Student: The target is a CoA-binding protein from Bacteroidota, with this sequence: MRESKRTLVIGATPKPERYAYMATEMLHDFGHEVIPYGIKKGAIGEFTILNEWPTDDNFDTITLYINPNIQENFYDRILALKPNRIIFNPGTENLVLTKMAQSQNIVTLEACTLVLLRTNQY

The starting antibody Fv is: VH: QVQLVQSGAEVKKPGASVKVSCKAFGYNFTKSIMHWVRQAPGQGLEWVGWIVASNGGTNYAQKFQGRVTMTRDTSISTAYMELSRLRSDDTAVYYCARESLGLLGMDIWGQGTMVTVSS VL: DIQMTQSPSSVSASVGDRVTIACRASESVYRLVNWYQQRPGKAPQLLIYAASDLESGVPSRFSGSGSGTDFTLTINSLQPEDFATYYCQQSLPTTLTFGGGTKLEIK

The predicted pose of the binder on its target:
Amino acid sequence: MRESKRTLVIGATPKPERYAYMATEMLHDFGHEVIPYGIKKGAIGEFTILNEWPTDDNFDTITLYINPNIQENFYDRILALKPNRIIFNPGTENLVLTKMAQSQNIVTLEACTLVLLRTNQY
Amino acid sequence: QVQLVQSGAEVKKPGASVKVSCKAFGYNFTKSIMHWVRQAPGQGLEWVGWIVASNGGTNYAQKFQGRVTMTRDTSISTAYMELSRLRSDDTAVYYCARESLGLLGMDIWGQGTMVTVSS
Amino acid sequence: DIQMTQSPSSVSASVGDRVTIACRASESVYRLVNWYQQRPGKAPQLLIYAASDLESGVPSRFSGSGSGTDFTLTINSLQPEDFATYYCQQSLPTTLTFGGGTKLEIK
């Protein structure tokens, strides 16, 4: 297994039927440090969902499960974390945030996080 | 139109090899995984393996390890599956099937390639 | 490898019937189970992914449910075009496996 990629999951929910929930579980099971973040209170297995924006954490990857309209509230905060990569899961694609991230040499990828994990492309 | 077009039927003797091609149309080939799935006459579906179109990474079912090689040529959007040391029980229809990076599941399938292995 | 046990192997039913097909994984696969339909002489077609999400263009009479190890495909109000073989398939990492199939025949 490749090195752990510390990952912020934005749009986490305690509802197990949601993709962000599955992504949090799979990231952990694949050996990645995972921080689920969202407005909803609760837990995903052993992980308490963070409801306050993380400060100065060294994230490798931010994976988005929030739509572009919601993303508008997060542009500056996301970019301030200076991740190596931002993943836009289906339905979250955002050209504005993509161009802002690319101008700061942040890798952007439109893909399902679960597929990347399953195919060893994470 | 999104589609996968496979090479034609093959008849082979035991011990030979076969190489089946699968050409992709109408989508970004490099943002996908190509699966190969076979089906012997009257039998169920059997997964053979996958190849990541962008980087060529592969994973094969254990049953086929050492006999199957999957490759691709991104310049012509084509994936290949080669099966060596053929046996009569390799007689099957071989399908390619796409999984896009944005969708779980094999959502587009080729028409199938019949490979017949007989002495 | 994760084994997928599909039941029944065949079922006879009439137009308008409700049919349920079961699939059990040998270990937890989260919700990473897909369902495929295969008509005689045709390539398989994706019906449902992630246990319960309908593929584009699939009629609403098809539904899927389950998580962990136990999954079902349900067809409400069976139509003539639904007589086919159905496969479940787990898509958890490394290797993929299909269930043995369920042949749905007209009574």
């Amino acid at each position: 297994m490749r090195e752990s990629k510390r990952t912020l999951v934005i749009g986490a929910t305690p509802k197990p039927e949601r993709y962000a929930y599955m992504a949090t579980e799979m990231l952990h099971d694949f050996g990645h440090e995972v921080i689920p973040y969202g407005i909803k209170k609760g837990a995903i297995g052993e992980f308490t969902i963070l409801n306050e924006w993380p400060t100065d954490d060294n994230f490798d990857t931010i994976t988005l499960y929030i739509n572009p309209n919601i993303q508008e509230n997060f542009y500056d905060r996301i970019l301030a974390l200076k991740p190596n990569r931002i993943i836009f899961n289906p339905g979250t694609e955002n050209l504005v945030l993509t161009k802002m991230a690319q101008s700061q040499n942040i890798v952007t990828l439109e893909a399902c996080t679960l597929v990347l994990l399953r195919t060893n492309q994470y | 139109q999104v589609q996968l077009v496979q090479s034609g039927a093959e008849v082979k003797k035991p011990g030979a090899s076969v190489k089946v091609s699968c050409k992709a149309f109408g989508y970004n080939f490099t943002k996908s995984i190509m699966h190969w799935v076979r089906q012997a006459p009257g039998q169920g579906l059997e997964w053979v393996g996958w190849i990541v179109a962008s980087n060529g990474g592969t994973n094969y079912a254990q049953k086929f390890q050492g006999r199957v090689t999957m490759t691709r040529d991104t310049s012509i959007s084509t994936a290949y599956m080669e099966l060596s040391r053929l046996r009569s029980d390799d007689t099957a229809v071989y399908y390619c099937a796409r999984e896009s990076l944005g969708l779980l599941g094999m959502d587009i399938w080729g028409q199938g390639t019949m490979v017949t292995v007989s002495s | 490898d994760i084994q997928m046990t599909q039941s029944p192997s065949s079922v006879s039913a009439s137009v308008g019937d409700r049919v349920t097909i079961a699939c059990r994984a040998s270990e937890s696969v989260y919700r990473l189970v897909n369902w495929y339909q295969q008509r005689p002489g045709k390539a398989p077609q994706l019906l449902i992914y992630a246990a319960s999400d309908l593929e584009s263009g699939v009629p609403s009479r098809f539904s899927g449910s389950g998580s962990g190890t136990d999954f079902t495909l349900t067809i409400n109000s069976l139509q003539p075009e639904d007589f086919a073989t159905y496969y479940c398939q787990q898509s958890l990492p490394t290797t993929l496996t299909f269930g043995g199939g369920t042949k749905l025949e007209i009574k």

Every structure and binding outcome here comes from prediction, not measurement.

Numbering each chain sequentially, what happens with light tyrosine 30 to glutamate plus light aspartate 53 to serine?

Tutor: Computed binding goes down sharply. In the starting design, light Tyr30 rests against target Glu25 and Met26 and hydrogen-bonds to Asp29, while light Asp53 hydrogen-bonds to target Tyr19. The mutant cannot be placed reliably. A glutamate beside two acidic residues may be repelled, but the serine could also contribute. The start remains the working design.

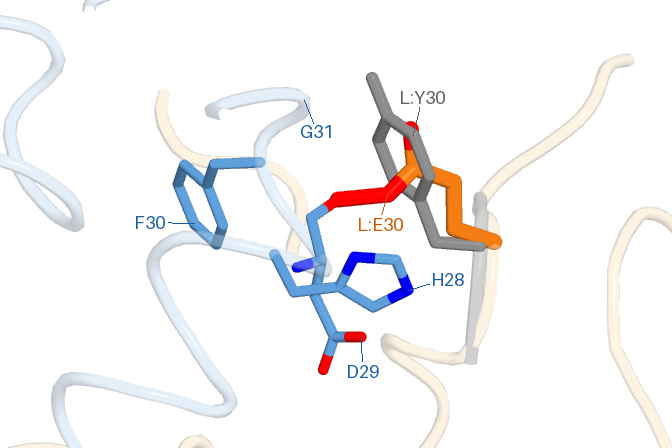
Light tyrosine 30 to glutamate near target Asp29 and Phe30, with the old binder overlaid on the new pose, the old side chain gray, the new orange and target residues blue. Throughout, dashed lines are the polar contacts of just the one model drawn; the description keeps to bonds found in a majority of the models.

Student: What about heavy serine 54 to arginine with heavy serine 100 to asparagine?

Tutor: The pair is predicted to destabilize the complex greatly and is dropped. Heavy Ser54 only grazes target Gln121, as heavy Ser100 does target Val115. Larger residues may not fit, but without a trustworthy pose, that is conjecture.

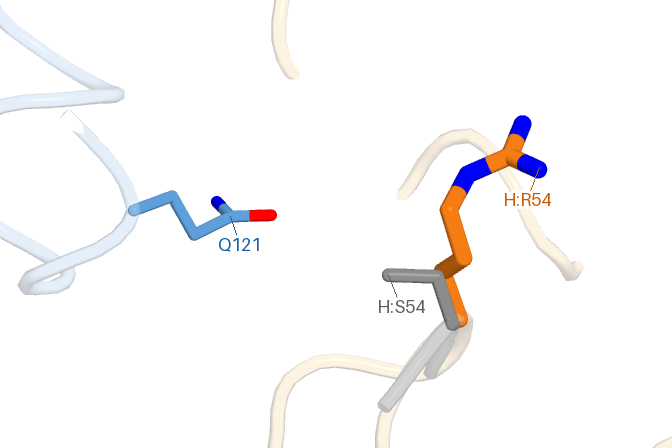
Heavy serine 54 to arginine, with target Gln121.

Student: And heavy glycine 102 to leucine?

Tutor: Predicted binding is greatly improved, and this becomes the working design. The glycine, in CDR-H3, hardly reaches target Pro90 and Cys112, whereas leucine settles against Pro90 and Ala111. Neighboring heavy Leu101 gives up its own contact with Ala111, but covering more nonpolar surface probably outweighs that.

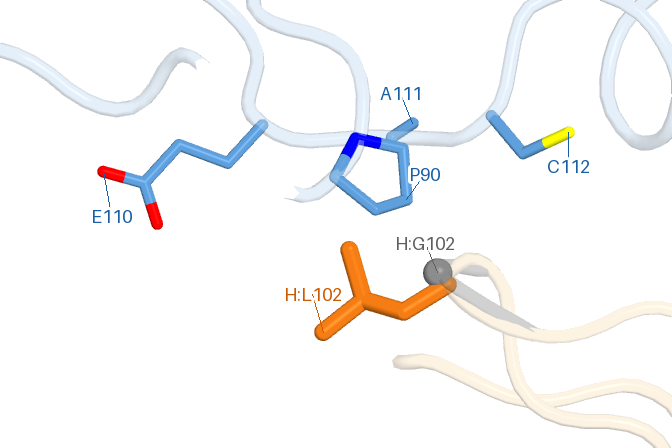
Heavy glycine 102 to leucine, with target Pro90, Glu110, Ala111 and Cys112.

Student: How do heavy isoleucine 33 to valine, light arginine 31 to threonine and light serine 91 to asparagine fare together?

Tutor: That mutant underperforms in silico and is set aside. Heavy Val33 still meets target Thr119. Light Thr31 touches target Glu17 but lacks arginine's hydrogen bond to that backbone and its reach to Met22. Light Asn91 keeps one hydrogen bond to target Arg118 but loses the backbone one. Light Tyr30 also switches its hydrogen bond from target Asp29 to Glu25, and both it and light Leu32 leave Met26. These losses plausibly add up, though no single substitution can be blamed.

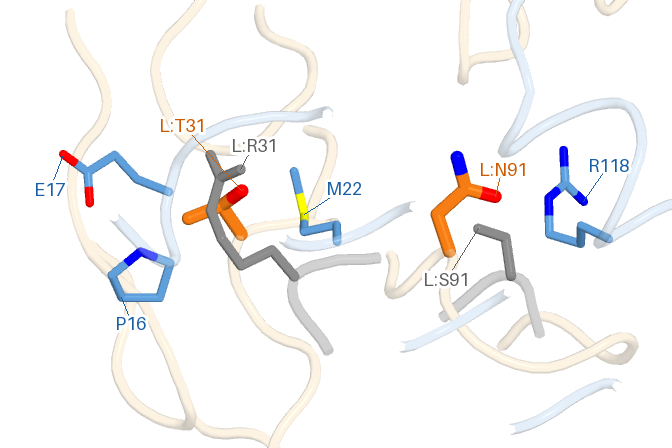
Light arginine 31 to threonine and serine 91 to asparagine, with target Glu17, Met22 and Arg118.

Student: What comes of heavy leucine 103 to glutamine with light proline 93 to lysine?

Tutor: Computed binding goes up, and both join the working design. Heavy residue 103 makes only glancing contact either way. Light Pro93 lies against target Phe30 and Arg118, while lysine merely brushes Arg118. The benefit may be indirect: heavy Trp50 gains target Asn120, light Thr94 gains Arg118, and light Leu92 takes over target Met26 from light Tyr30 and Leu32. Which substitution drives this is unresolved.

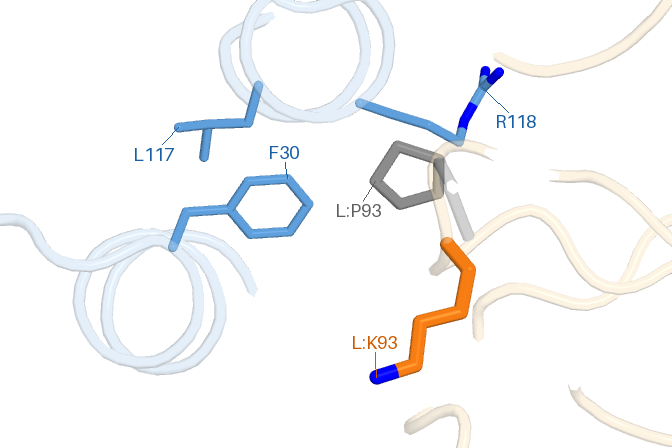
Light proline 93 to lysine, with target Phe30, Leu117 and Arg118.

Student: What does heavy valine 52 to isoleucine do?

Tutor: It is computed to be unfavorable, so valine stays. Both residues contact target Gln121 from CDR-H2, but with isoleucine, heavy Trp50 loses target Asn120. The extra carbon may nudge that target loop away.

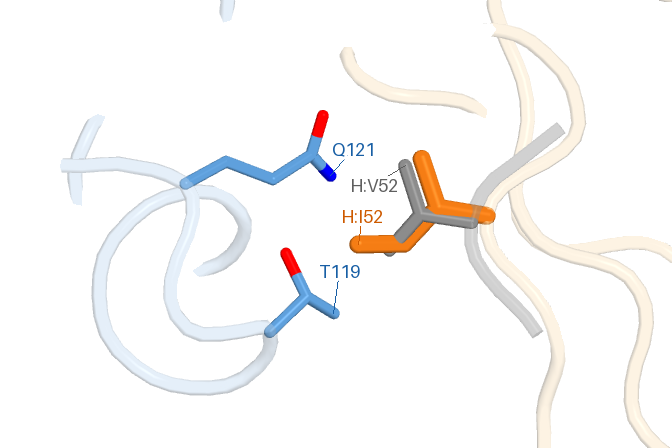
Heavy valine 52 to isoleucine, with target Thr119 and Gln121.

Student: And light tyrosine 30 to arginine?

Tutor: This is predicted to stabilize the complex and is carried forward. Tyrosine leans on target Glu25 and hydrogen-bonds to Asp29. Arginine keeps the Glu25 packing and forms salt bridges with both, so its positive charge seems to suit these carboxylates, one helical turn apart. Nearby, light Leu32 shifts from target Met22 to Met26, light Ala50 picks up Met22, and light Arg31 loses its hydrogen bond to the target's Glu17 backbone.

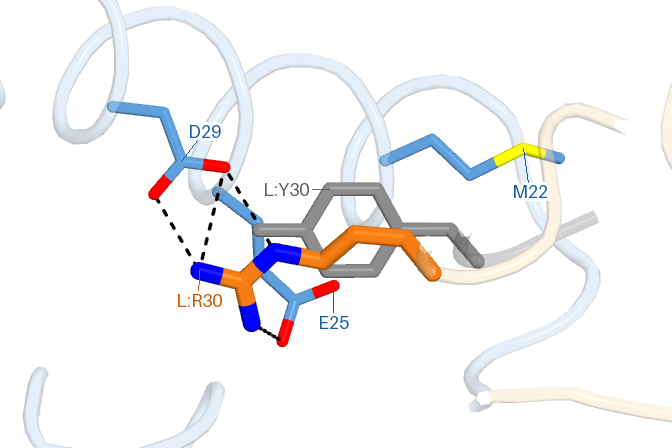
Light tyrosine 30 to arginine, with target Met22, Glu25 and Asp29.

Student: How about light leucine 32 to glutamine?

Tutor: Predicted binding is essentially unchanged, and the working design keeps leucine. Leucine sits against target Met26, while glutamine only skims Met22 and Leu114. Heavy Leu104 also loses target Val115, and light Leu96 loses target Arg118. The contacts do not explain why this costs so little.

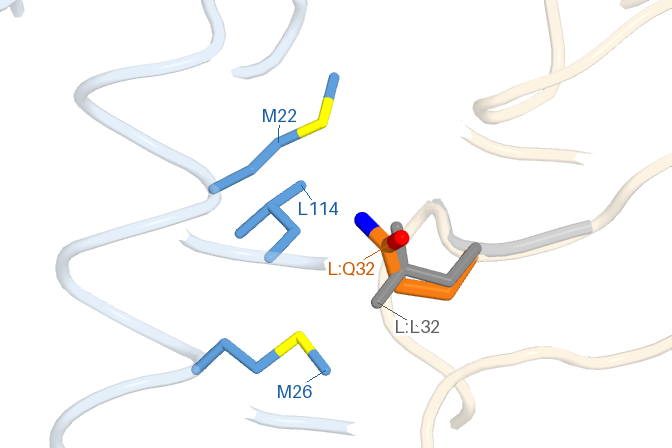
Light leucine 32 to glutamine, with target Met22, Met26 and Leu114.

Student: What happens with heavy histidine 35 to arginine?

Tutor: Computed binding drops steeply, so histidine stays. It lies at the edge of contact with target Arg118, the salt-bridge partner of heavy Glu99. The mutant has no dependable pose, but a long cationic side chain could crowd and repel that target arginine.

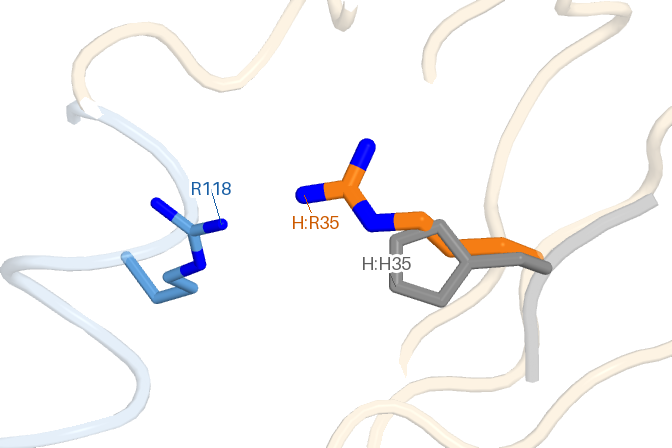
Heavy histidine 35 to arginine, with target Arg118 and the old binder overlaid on the new pose.

Student: And heavy leucine 101 to tyrosine, heavy leucine 104 to isoleucine and light lysine 93 to asparagine?

Tutor: Predicted binding is reduced, and none is kept. Heavy Tyr101 preserves the backbone-to-backbone hydrogen bond with target Cys112, adds contact with Ala111 and Gln121, and hydrogen-bonds to Gln121. Heavy Ile104 still meets target Leu114 and Val115, and light residue 93 stays marginal. However, light Leu32 and Leu92 both lose target Met26, which may outweigh the additions.

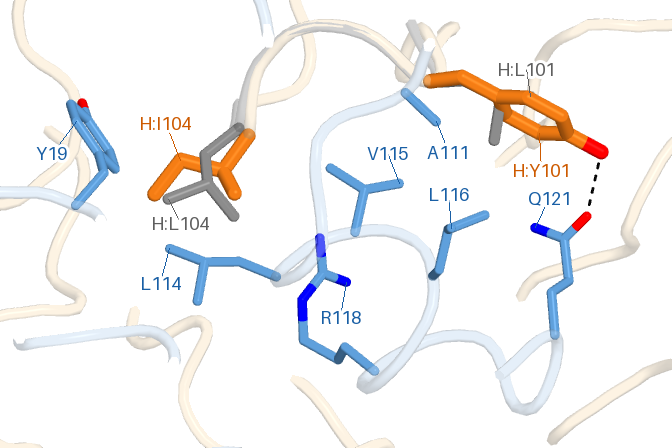
Heavy leucine 101 to tyrosine and leucine 104 to isoleucine, with target Ala111, Leu114, Val115 and Gln121.

Student: What does heavy valine 52 to isoleucine do now that light Arg30 is present?

Tutor: It again underperforms in silico and is left out. Contact with target Gln121 persists, and heavy Trp50 once more loses target Asn120. The repetition supports the idea that space here is limited.

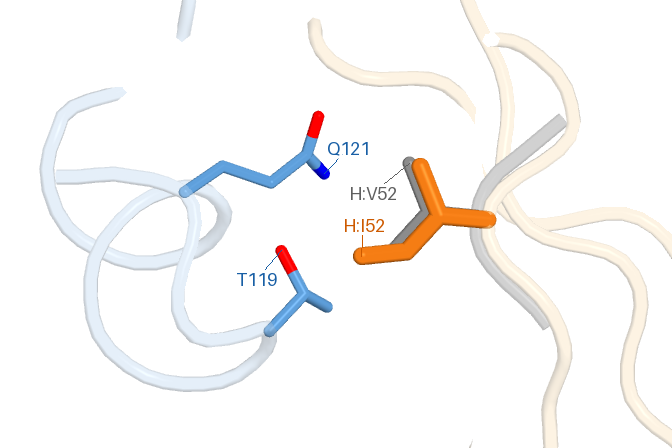
Heavy valine 52 to isoleucine, beside target Thr119 and Gln121.

Student: And heavy asparagine 55 to serine?

Tutor: Computed binding holds about level, and asparagine stays. Neither residue contacts the target consistently, which probably explains the indifference.

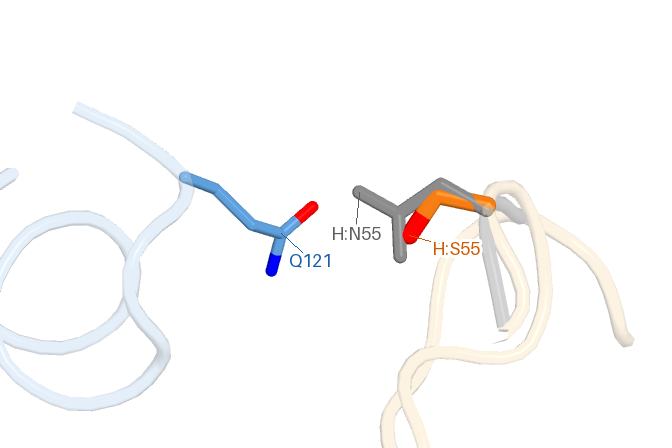
Heavy asparagine 55 to serine, with target Gln121.

Student: What about heavy leucine 104 to tyrosine with light threonine 94 to tryptophan?

Tutor: Together they are computed to be strongly unfavorable, and neither is adopted. Heavy Tyr104 retains target Leu114 and Val115 and adds Arg118, while light Trp94 meets target Phe30 and Arg118 as threonine does. Elsewhere, heavy Trp50, light Ala50 and light Leu92 lose target Asn120, Met22 and Met26, respectively. One or both bulky rings may prop the interface open.

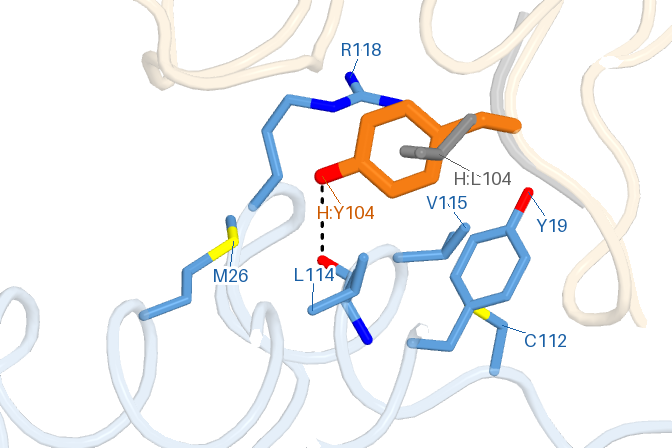
Heavy leucine 104 to tyrosine, with target Tyr19, Leu114, Val115 and Arg118.

Student: How does light leucine 92 to phenylalanine fare?

Tutor: It performs about the same in silico, so leucine remains. The ring contacts target Asp29 in place of Met26, and light Thr94 loses target Phe30. Why this balances out is unclear from the contacts.

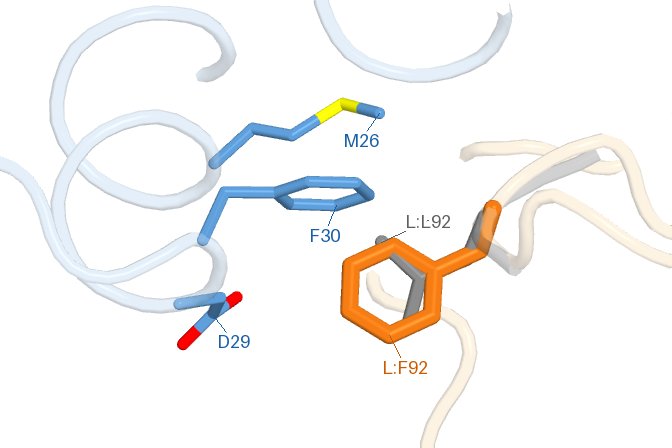
Light leucine 92 to phenylalanine, with target Met26, Asp29 and Phe30.

Student: And heavy isoleucine 33 to threonine, heavy leucine 104 to proline and light leucine 32 to glutamine?

Tutor: This mutant outperforms the working design in silico, and all three are kept. Heavy Thr33 maintains contact with target Thr119, and light Gln32 here holds target Met26. Heavy Pro104 keeps target Val115 and trades Leu114 for Cys112. Heavy Leu101 gains target Ala111 and Leu116, although light Leu96 loses target Arg118. Proline restricts the backbone and may set CDR-H3 in a closer-fitting shape. The glutamine is neutral alone, so the gain probably involves at least one heavy substitution, but neither is isolated.

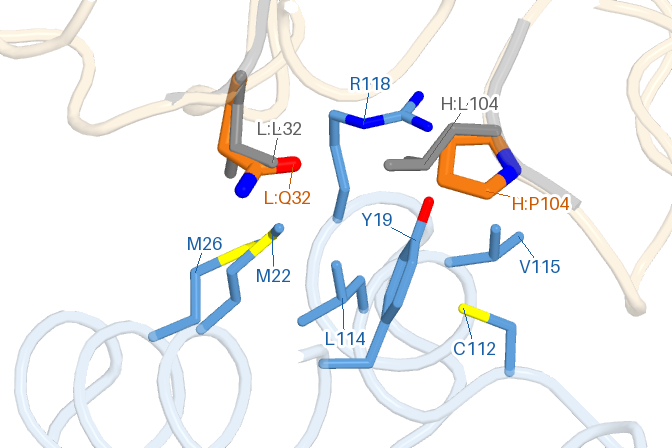
Heavy leucine 104 to proline and light leucine 32 to glutamine, with target Met26, Cys112, Leu114 and Val115.

Student: Which design ranks highest overall?

Tutor: That one, with predicted binding far above the start. It carries heavy Thr33, Leu102, Gln103 and Pro104, and light Arg30, Gln32 and Lys93: VH: QVQLVQSGAEVKKPGASVKVSCKAFGYNFTKSTMHWVRQAPGQGLEWVGWIVASNGGTNYAQKFQGRVTMTRDTSISTAYMELSRLRSDDTAVYYCARESLLQPGMDIWGQGTMVTVSS VL: DIQMTQSPSSVSASVGDRVTIACRASESVRRQVNWYQQRPGKAPQLLIYAASDLESGVPSRFSGSGSGTDFTLTINSLQPEDFATYYCQQSLKTTLTFGGGTKLEIK

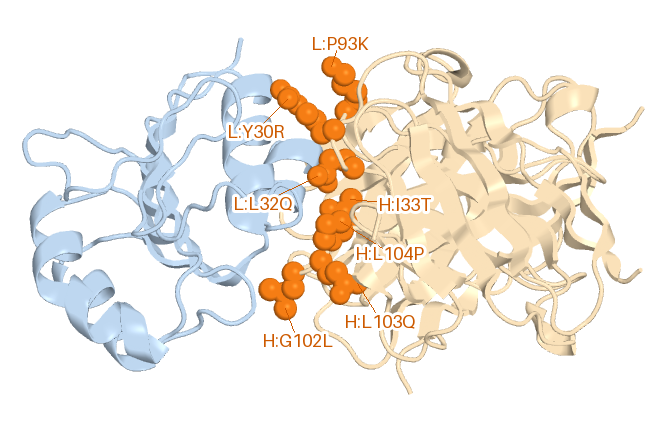
The whole final complex, with the target pale blue, the binder pale orange and side chains that differ from the start as orange spheres.

Student: What does this target want from a binder?

Tutor: The predictions most clearly favor a hydrophobic leucine at heavy 102, by target Ala111, and a positive arginine at light 30, facing target Glu25 and Asp29. Each is supported by a single substitution.

In the best model, heavy Glu99 and the light Ser91 backbone hold target Arg118, heavy Leu101 pairs backbones with target Cys112, and light Asp53 hydrogen-bonds to target Tyr19. Heavy Thr33, Trp50 and Val52 cover target Thr119 through Gln121, with valine preferred over isoleucine at 52. The long light Arg31 spans target Glu17 and Met22, while light Gln32 and Leu92 cover target Met26.

The predictions disfavor arginine at heavy 35. Less certainly, because the evidence comes from combined substitutions, they favor compact proline at heavy 104 and argue against an acid at light 30, larger residues at heavy 54 and 100 together, and paired bulky aromatics at heavy 104 and light 94.